# Minibinder variants against the Phytophthora effector PexRD54

The target is a WY domain-containing protein from Phytophthora, the RxLR effector PexRD54, and the sequence used here may cover only one domain. Its binding site is mostly helical and combines hydrophobic, polar and charged side chains.

Target sequence: MMKTVREYYHDISLVDMIVSAMKASSTEKIAKRMELELFRNWHAVSHKTPDDIFQILELDEAGSMLLASPLLDMWIRYLTAFNKQTPSEKTSIIGTFLKYYDESELSQMIITAKGNTNTEKLASNLEDALSLYKNS

Starting minibinder, 63 residues: SEALLAIAAIMRDHLRGEGQEEAARRIQEKYDEIVELARRGASEDEMEDVLLEAIRIFLSLAQ

Predicted complex (target, then binder):
């Protein structure tokens, strides 16, 4: 229990530093390097799956803020790296979202995100992915 | 380099708050190394490499 709680706070502290440092061009380079170290630790040492990281980043509790969250961007980068490194356990963005949000919730979030220029492209990609998922 | 020192200081202070004084001392050593590199006019890449060593220490203590 204490080890698990300590692990969580160390991860979140580092995540917060990375997200903050990504916002400025002067620190973006070190932020990307820090992120790679965290991802390596998650994958090679802690053996965390994209599902585990979704919960660690509290994206399962993000609600209507999911598609606007900078933590979602980090999670997508981790999932992409994970899928490349561990193709036998490949995970999809939409498949993960549907574990925590029902289809109706996701559809509404996508509609809302299409109305915002900052999330419009992600929302359009997710709309296509959801359509394909539903027809499979 | 000021951002690198701030990041190292945050990690050090976090460890001190947890009572991990030996680990905090190890981070302080990396902080001091970055200061010395900056004083000598070393590249930002060299200082970043030292910060990454501190991050590895910080992550190893979470396990």
């Amino acid at each position: 229990m204490m080890k698990t709680v300590r692990e969580y706070y160390h991860d979140i502290s580092l995540v917060d530093m990375i997200v903050s440092a990504m916002k400025a061009s002067s620190t973006e380079k070190i932020a990307k390097r820090m992120e790679l170290e965290l991802f390596r630790n998650w994958h090679a040492v802690s053996h965390k799956t994209p599902d585990d990281i979704f919960q660690i980043l509290e994206l399962d509790e993000a609600g209507s803020m999911l598609l606007a969250s900078p933590l979602l961007d980090m999670w997508i980068r981790y999932l992409t790296a994970f899928n490349k490194q561990t193709p036998s356990e490949k995970t999809s963005i939409i498949g993960t979202f549907l574990k925590y949000y029902d289809e109706s919730e996701l559809s509404q979030m996508i509609i809302t995100a299409k109305g915002n220029t900052n999330t419009e492209k992600l929302a359009s990609n997710l709309e296509d992915a959801l359509s394909l998922y539903k027809n499979s | 380099s000021e951002a690198l020192l701030a990041i190292a200081a945050i990690m050090r202070d976090h460890l001190r708050g947890e009572g991990q004084e030996e680990a905090a001392r190890r981070i302080q050593e990396k902080y001091d190394e970055i200061v010395e590199l900056a004083r000598r006019g070393a590249s930002e890449d060299e200082m970043e490499d030292v910060l990454l060593e501190a991050i590895r220490i910080f992550l190893s203590l979470a396990q």

The binder presents helices 1 and 3 to a surface that runs from target Tyr9 and His10, across Leu14, Met17 and Met34, to Lys29, Ile30, Arg33 and Glu37. All structures and binding outcomes described here are computed predictions, not measurements. Each variant makes one substitution in the incumbent, the best design so far, and is compared with it.

## 1. E18R

With E18R in helix 1, predicted affinity is higher, and this variant becomes the incumbent. Binder Glu18 hydrogen-bonds to target His10, whereas the arginine lies against target Tyr9. His10 instead forms hydrogen bonds with binder His14 and Gln20, and loses one to the backbone of binder Phe58. The benefit may come from this wider rearrangement as much as from the arginine itself.

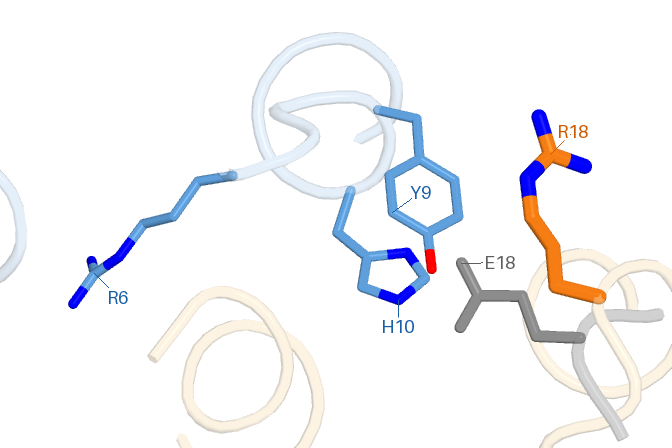
E18R near target Arg6, Tyr9 and His10, with the old side chain in gray, the new one in orange and target residues in blue. Only one of the repeated predictions is pictured each time, with dashes for its possible hydrogen bonds; the text goes by what most predictions agree on, which may be fewer bonds.

## 2. L4W

The L4W variant ranks lower and is set aside. Leucine and tryptophan both rest on target Ile30 from helix 1, so the large indole adds bulk without finding another partner. The contacts offer no clearer reason for the loss.

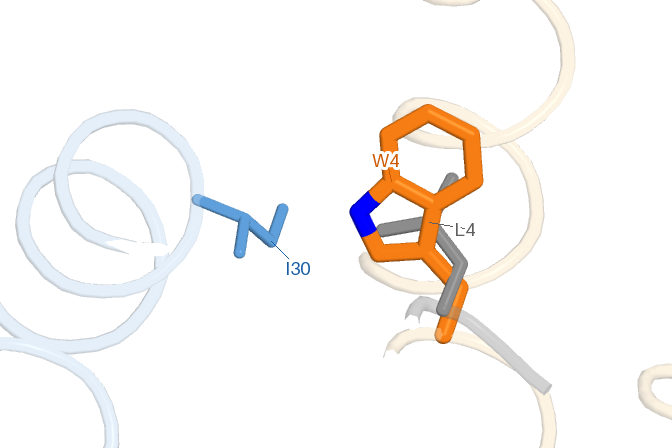
L4W beside target Ile30.

## 3. R56Y

R56Y, in helix 3, is predicted to be strongly deleterious and is not kept. The binder's arginine lies along target Glu37 and forms a salt bridge with it. Tyrosine carries no positive charge and makes no stable contact with the target, which probably explains the size of the drop.

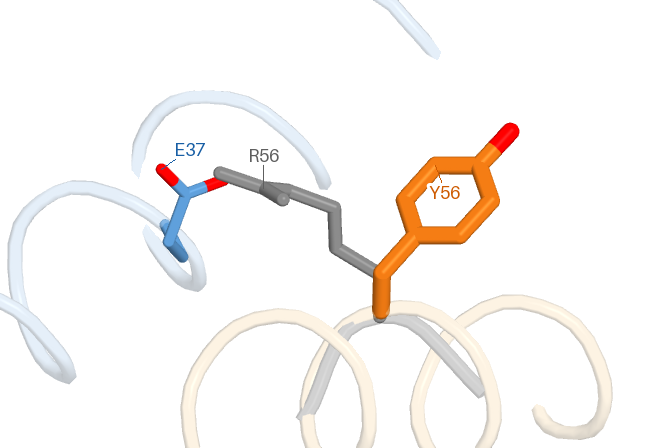
R56Y opposite target Glu37.

## 4. I55V

I55V comes out ahead in the prediction and is carried forward. The incumbent's isoleucine, in helix 3, contacts target Met34, while valine touches both Met34 and target Glu37. Removing one carbon while keeping a branched, nonpolar shape may let the helix settle more closely.

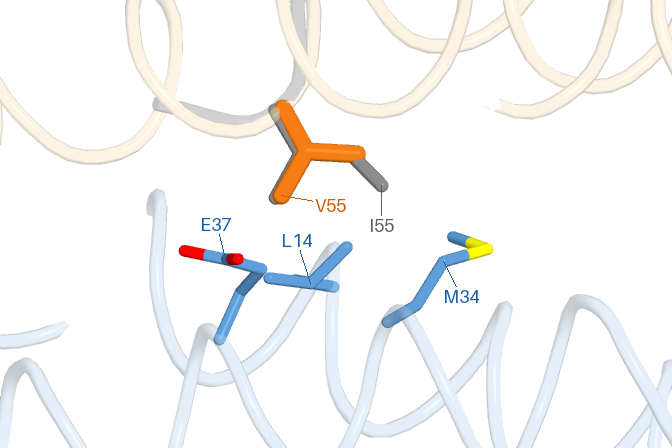
I55V among target Leu14, Met34 and Glu37.

## 5. I7V

The I7V variant is predicted to bind worse, so the binder keeps Ile7. Either side chain reaches target Met34 from helix 1. Valine may fill the space less completely, though the unchanged contact does not establish this.

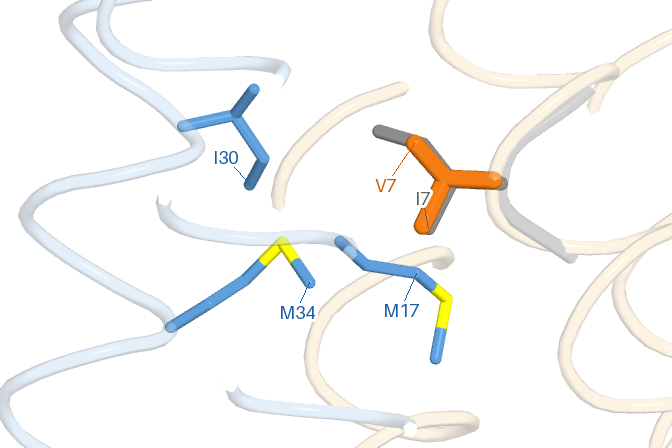
I7V with target Met17, Ile30 and Met34.

## 6. E48D

E48D is predicted to be neutral, and the incumbent stands. Binder Glu48, in helix 3, forms salt bridges with target Lys29 and Arg33, but the shorter aspartate retains only the contact with target Ile30. These bridges seem dispensable, perhaps because binder Asp45 and Asp49 pair with the same basic residues.

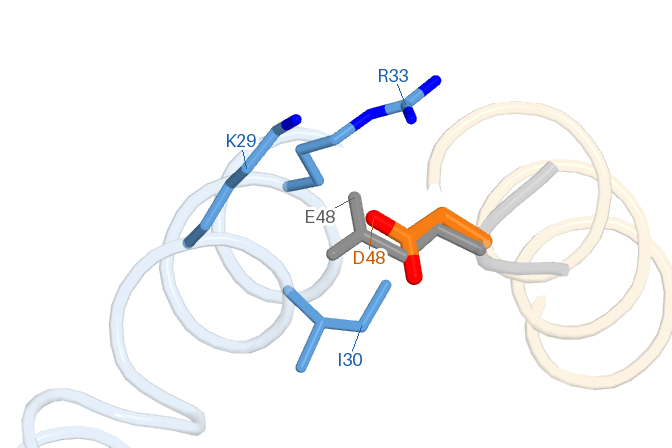
E48D facing target Lys29, Ile30 and Arg33.

## 7. R18I

R18I ranks about level with the incumbent and is not adopted. Isoleucine preserves the arginine's contact with target Tyr9 and adds one with target His10, while binder His14 stops packing against His10. The gain and loss may offset each other.

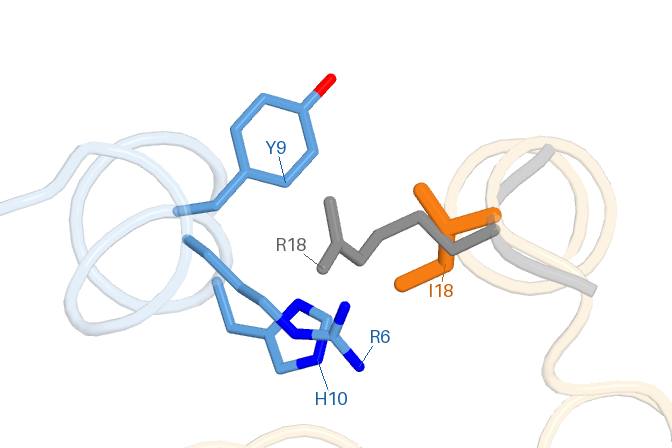
R18I near target Arg6, Tyr9 and His10.

## 8. H14F

H14F leaves predicted affinity about the same, so binder His14 stays in helix 1. Phenylalanine gives up the hydrogen bond to target His10, but still lies against His10 and target Ser13 and also reaches target Tyr9. The added ring packing plausibly compensates for the missing bond.

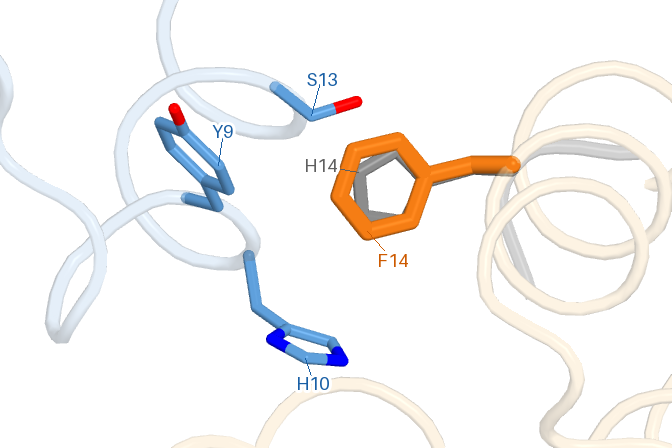
H14F alongside target Tyr9, His10 and Ser13.

## 9. L52F

The L52F variant comes out far behind in the prediction and is dropped. Binder Leu52, in helix 3, sits among target Ile30, Arg33 and Met34. Phenylalanine keeps these partners and adds target Glu37, but binder Glu48 and Leu51 lose their packing against Ile30, and Glu48 also against target Lys29. The ring probably wedges this part of the interface apart.

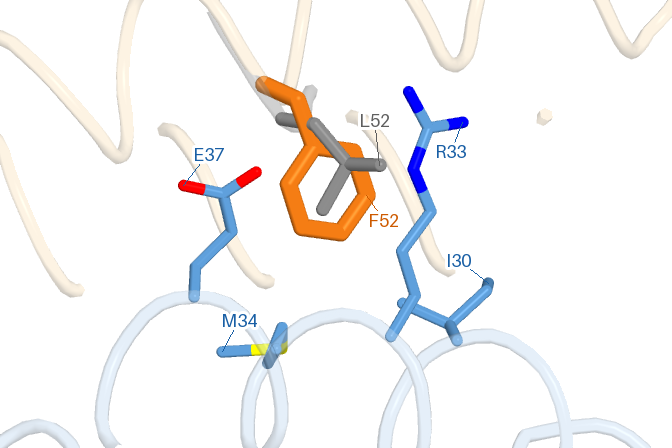
L52F among target Ile30, Arg33, Met34 and Glu37.

## 10. F58M

F58M is predicted to be beneficial and joins the incumbent. Phenylalanine, near the end of helix 3, contacts only target His10, whereas methionine also reaches target Leu14 and Met17. Binder Val55 now meets Leu14, and binder Leu61 meets His10. A flexible, nonpolar chain seems to follow this hydrophobic surface better than a rigid ring.

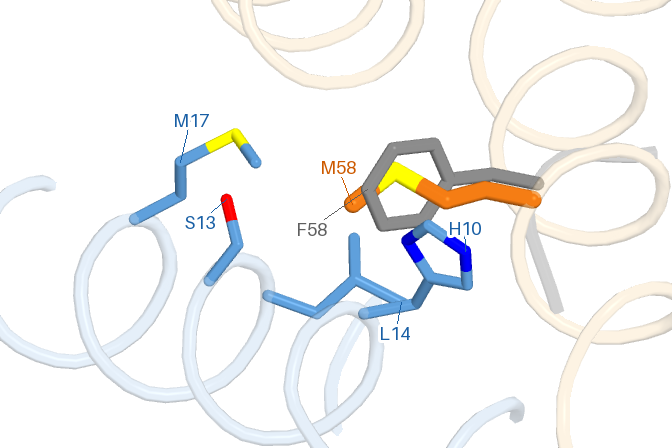
F58M with target His10, Ser13, Leu14 and Met17.

## 11. A3T

With A3T, predicted affinity is lower, and the alanine is retained. Binder Ala3, in helix 1, only grazes the target loop residue Thr27, while threonine makes fuller contact. That does not explain the loss, although threonine's weaker preference for helices could contribute.

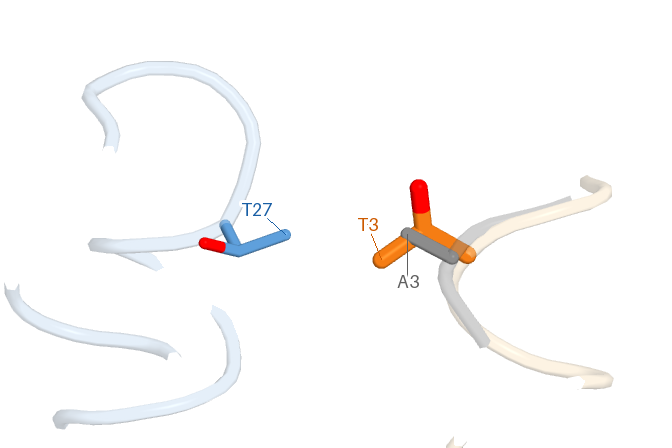
A3T beside target Thr27.

## 12. R56N

The R56N variant ranks lower, leaving binder Arg56 in place. Asparagine hydrogen-bonds to target Glu37 but lacks the arginine's salt bridge and packing. Keeping a polar link may be why the predicted penalty is smaller than for tyrosine.

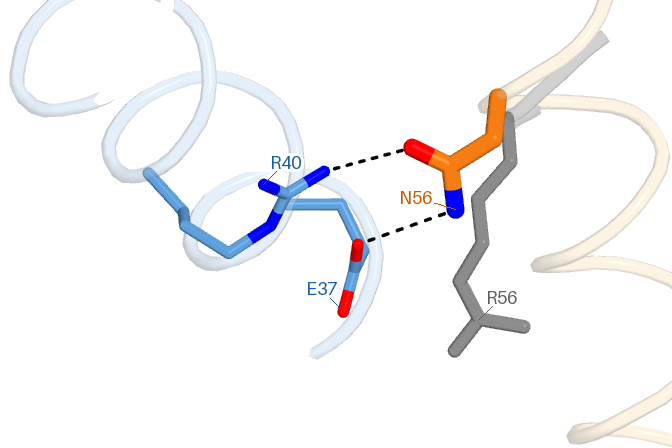
R56N near target Glu37 and Arg40.

## 13. M11S

M11S is predicted to be deleterious and is discarded. Binder Met11 extends from helix 1 onto target Met17, which the short, polar serine scarcely reaches. Binder Met58 also loses its contact with target Leu14, suggesting that Met11 both covers hydrophobic surface and supports the packing nearby.

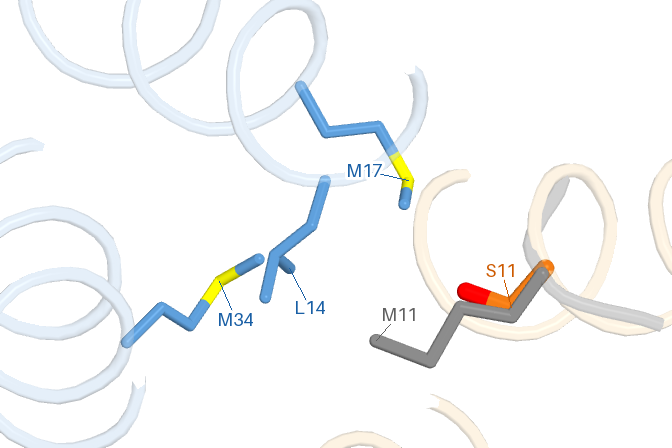
M11S with target Leu14, Met17 and Met34.

## 14. A62P

The A62P variant is predicted to bind better and takes over as the incumbent. In the binder's C-terminal loop, alanine only brushes target Asp11, and proline is similarly marginal against target His10. These contacts do not account for the gain, but proline may help by restricting the loop's backbone.

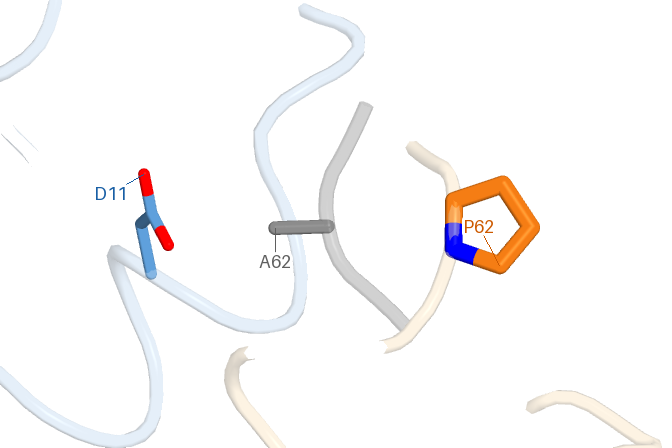
A62P near target Asp11.

## 15. R18I

Made in the current incumbent, R18I ranks lower and is not kept. Binder Arg18 now contacts both target Tyr9 and His10, while isoleucine reaches only Tyr9. Binder His14 again loses its packing against His10, this time with nothing gained in exchange. That may be why a substitution predicted to be neutral in variant 7 carries a cost here.

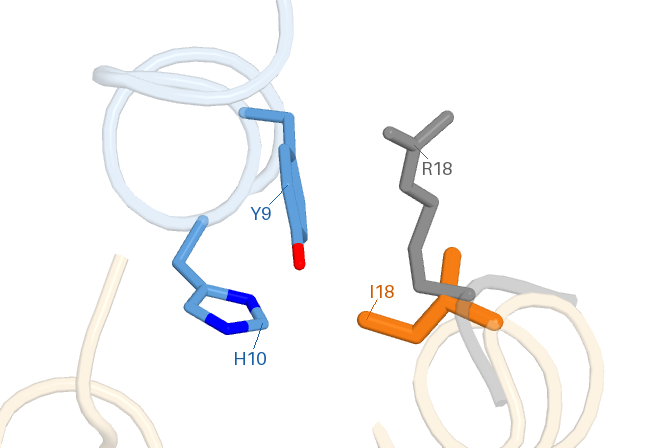
R18I beside target Tyr9 and His10.

## 16. M58H

M58H gives much lower predicted affinity, so binder Met58 remains. Histidine stays against target His10 and hydrogen-bonds to its backbone, but gives up target Leu14 and Met17. Packing between binder His14 and target His10 also disappears. The new bond appears to be poor compensation for the lost hydrophobic contact.

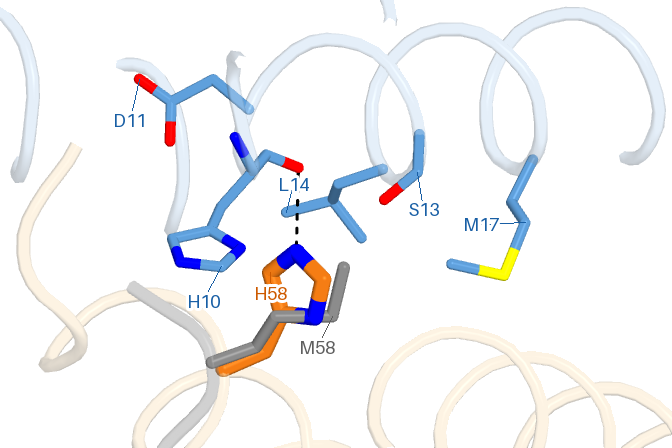
M58H with target His10, Asp11, Ser13, Leu14 and Met17.

## 17. M58Y

The M58Y variant comes out behind in the prediction and is set aside. Tyrosine touches target His10 and hydrogen-bonds to target Ser13, and binder Gln20 gains a hydrogen bond to His10. However, the methionine's contacts with target Leu14 and Met17 are gone, as is the packing of binder Val55 against Leu14 and binder His14 against His10. Lost packing again seems to outweigh added hydrogen bonds.

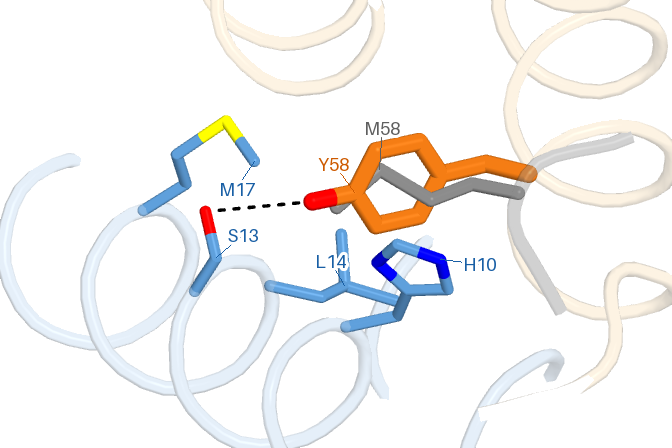
M58Y among target His10, Ser13, Leu14 and Met17.

## 18. Q20S

Predicted affinity with Q20S is essentially unchanged, and the incumbent holds. Both glutamine and serine make only glancing contact with target His10 from this binder loop. The hydrogen bond that Gln20 forms in variant 1 is absent from the incumbent, so there is probably little to lose.

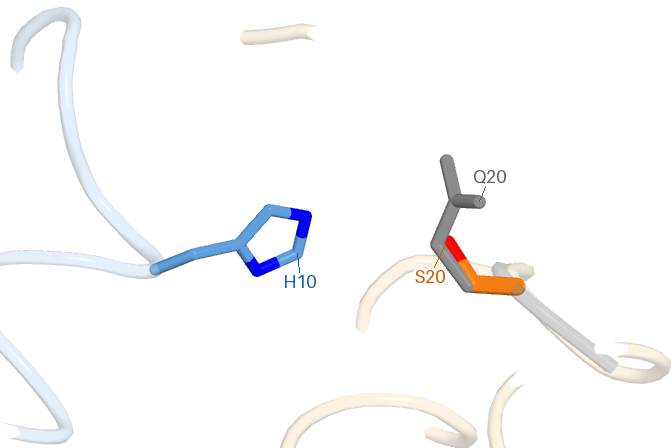
Q20S near target His10.

## 19. M58R

The M58R variant is predicted to bind far worse and is not adopted. Arginine forms a salt bridge with target Asp11 and a hydrogen bond to the backbone of target His10, but leaves target Leu14 and Met17. Although binder Ile7 picks up Met17, binder Val55 loses Leu14, and binder His14 loses both its packing and its hydrogen bond with His10. The new charge pair apparently cannot make up for this disruption.

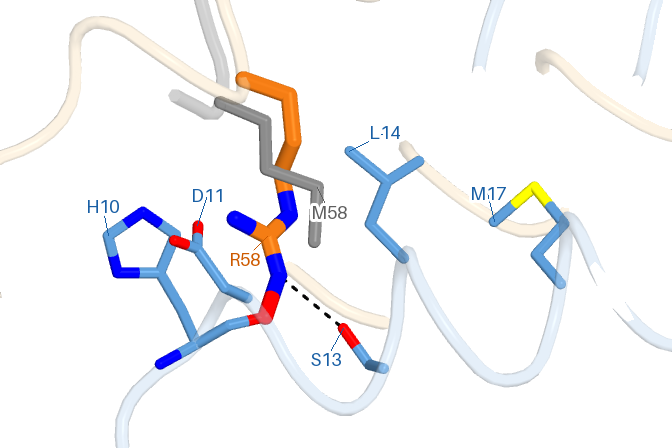
M58R with target His10, Asp11, Ser13, Leu14 and Met17.

## The top-ranked design

Variant 14, which carries E18R, I55V, F58M and A62P, is the best overall. It ranks far higher than the starting design, and its interface is predicted with confidence.

Final sequence: SEALLAIAAIMRDHLRGRGQEEAARRIQEKYDEIVELARRGASEDEMEDVLLEAVRIMLSLPQ

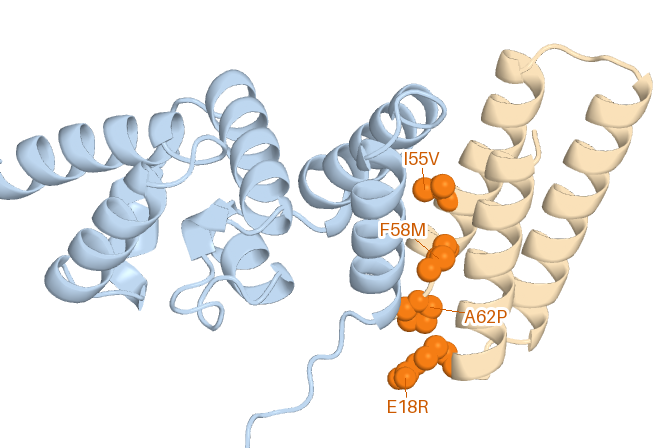
The whole final complex, with the target in pale blue, the binder in pale orange and side chains that differ from the start as orange spheres.

## What this target wants from a binder

The predictions favor a closely fitted aliphatic core over target Leu14, Met17, Ile30 and Met34. On the binder, this means Leu4, Ile7 and Met11 in helix 1, and Leu52, Val55 and Met58 in helix 3. The preferred size depends on the position: valine ranks above isoleucine at 55 but below it at 7. Binder Ile10, Leu51 and Leu59 also contribute nonpolar contacts, and Gln63 hydrogen-bonds to target Tyr9, His10 and Asp11, but none of these binder positions is varied.

Around the core, the predictions favor a long, positive side chain at binder position 56 to pair with target Glu37. They also favor arginine at binder position 18 and histidine or phenylalanine at 14, against target Tyr9 and His10, along with proline at binder position 62. Binder Gln20 and Glu48 tolerate the shorter side chains tried.

The binder changes to avoid, according to the predictions, are aromatic bulk at 4 and 52, threonine at 3, a small polar residue at 11 and loss of the charge at 56. At 58, rings and charged groups rank below methionine even when they add hydrogen bonds or a salt bridge, probably because they give up the hydrophobic contact with target Leu14 and Met17.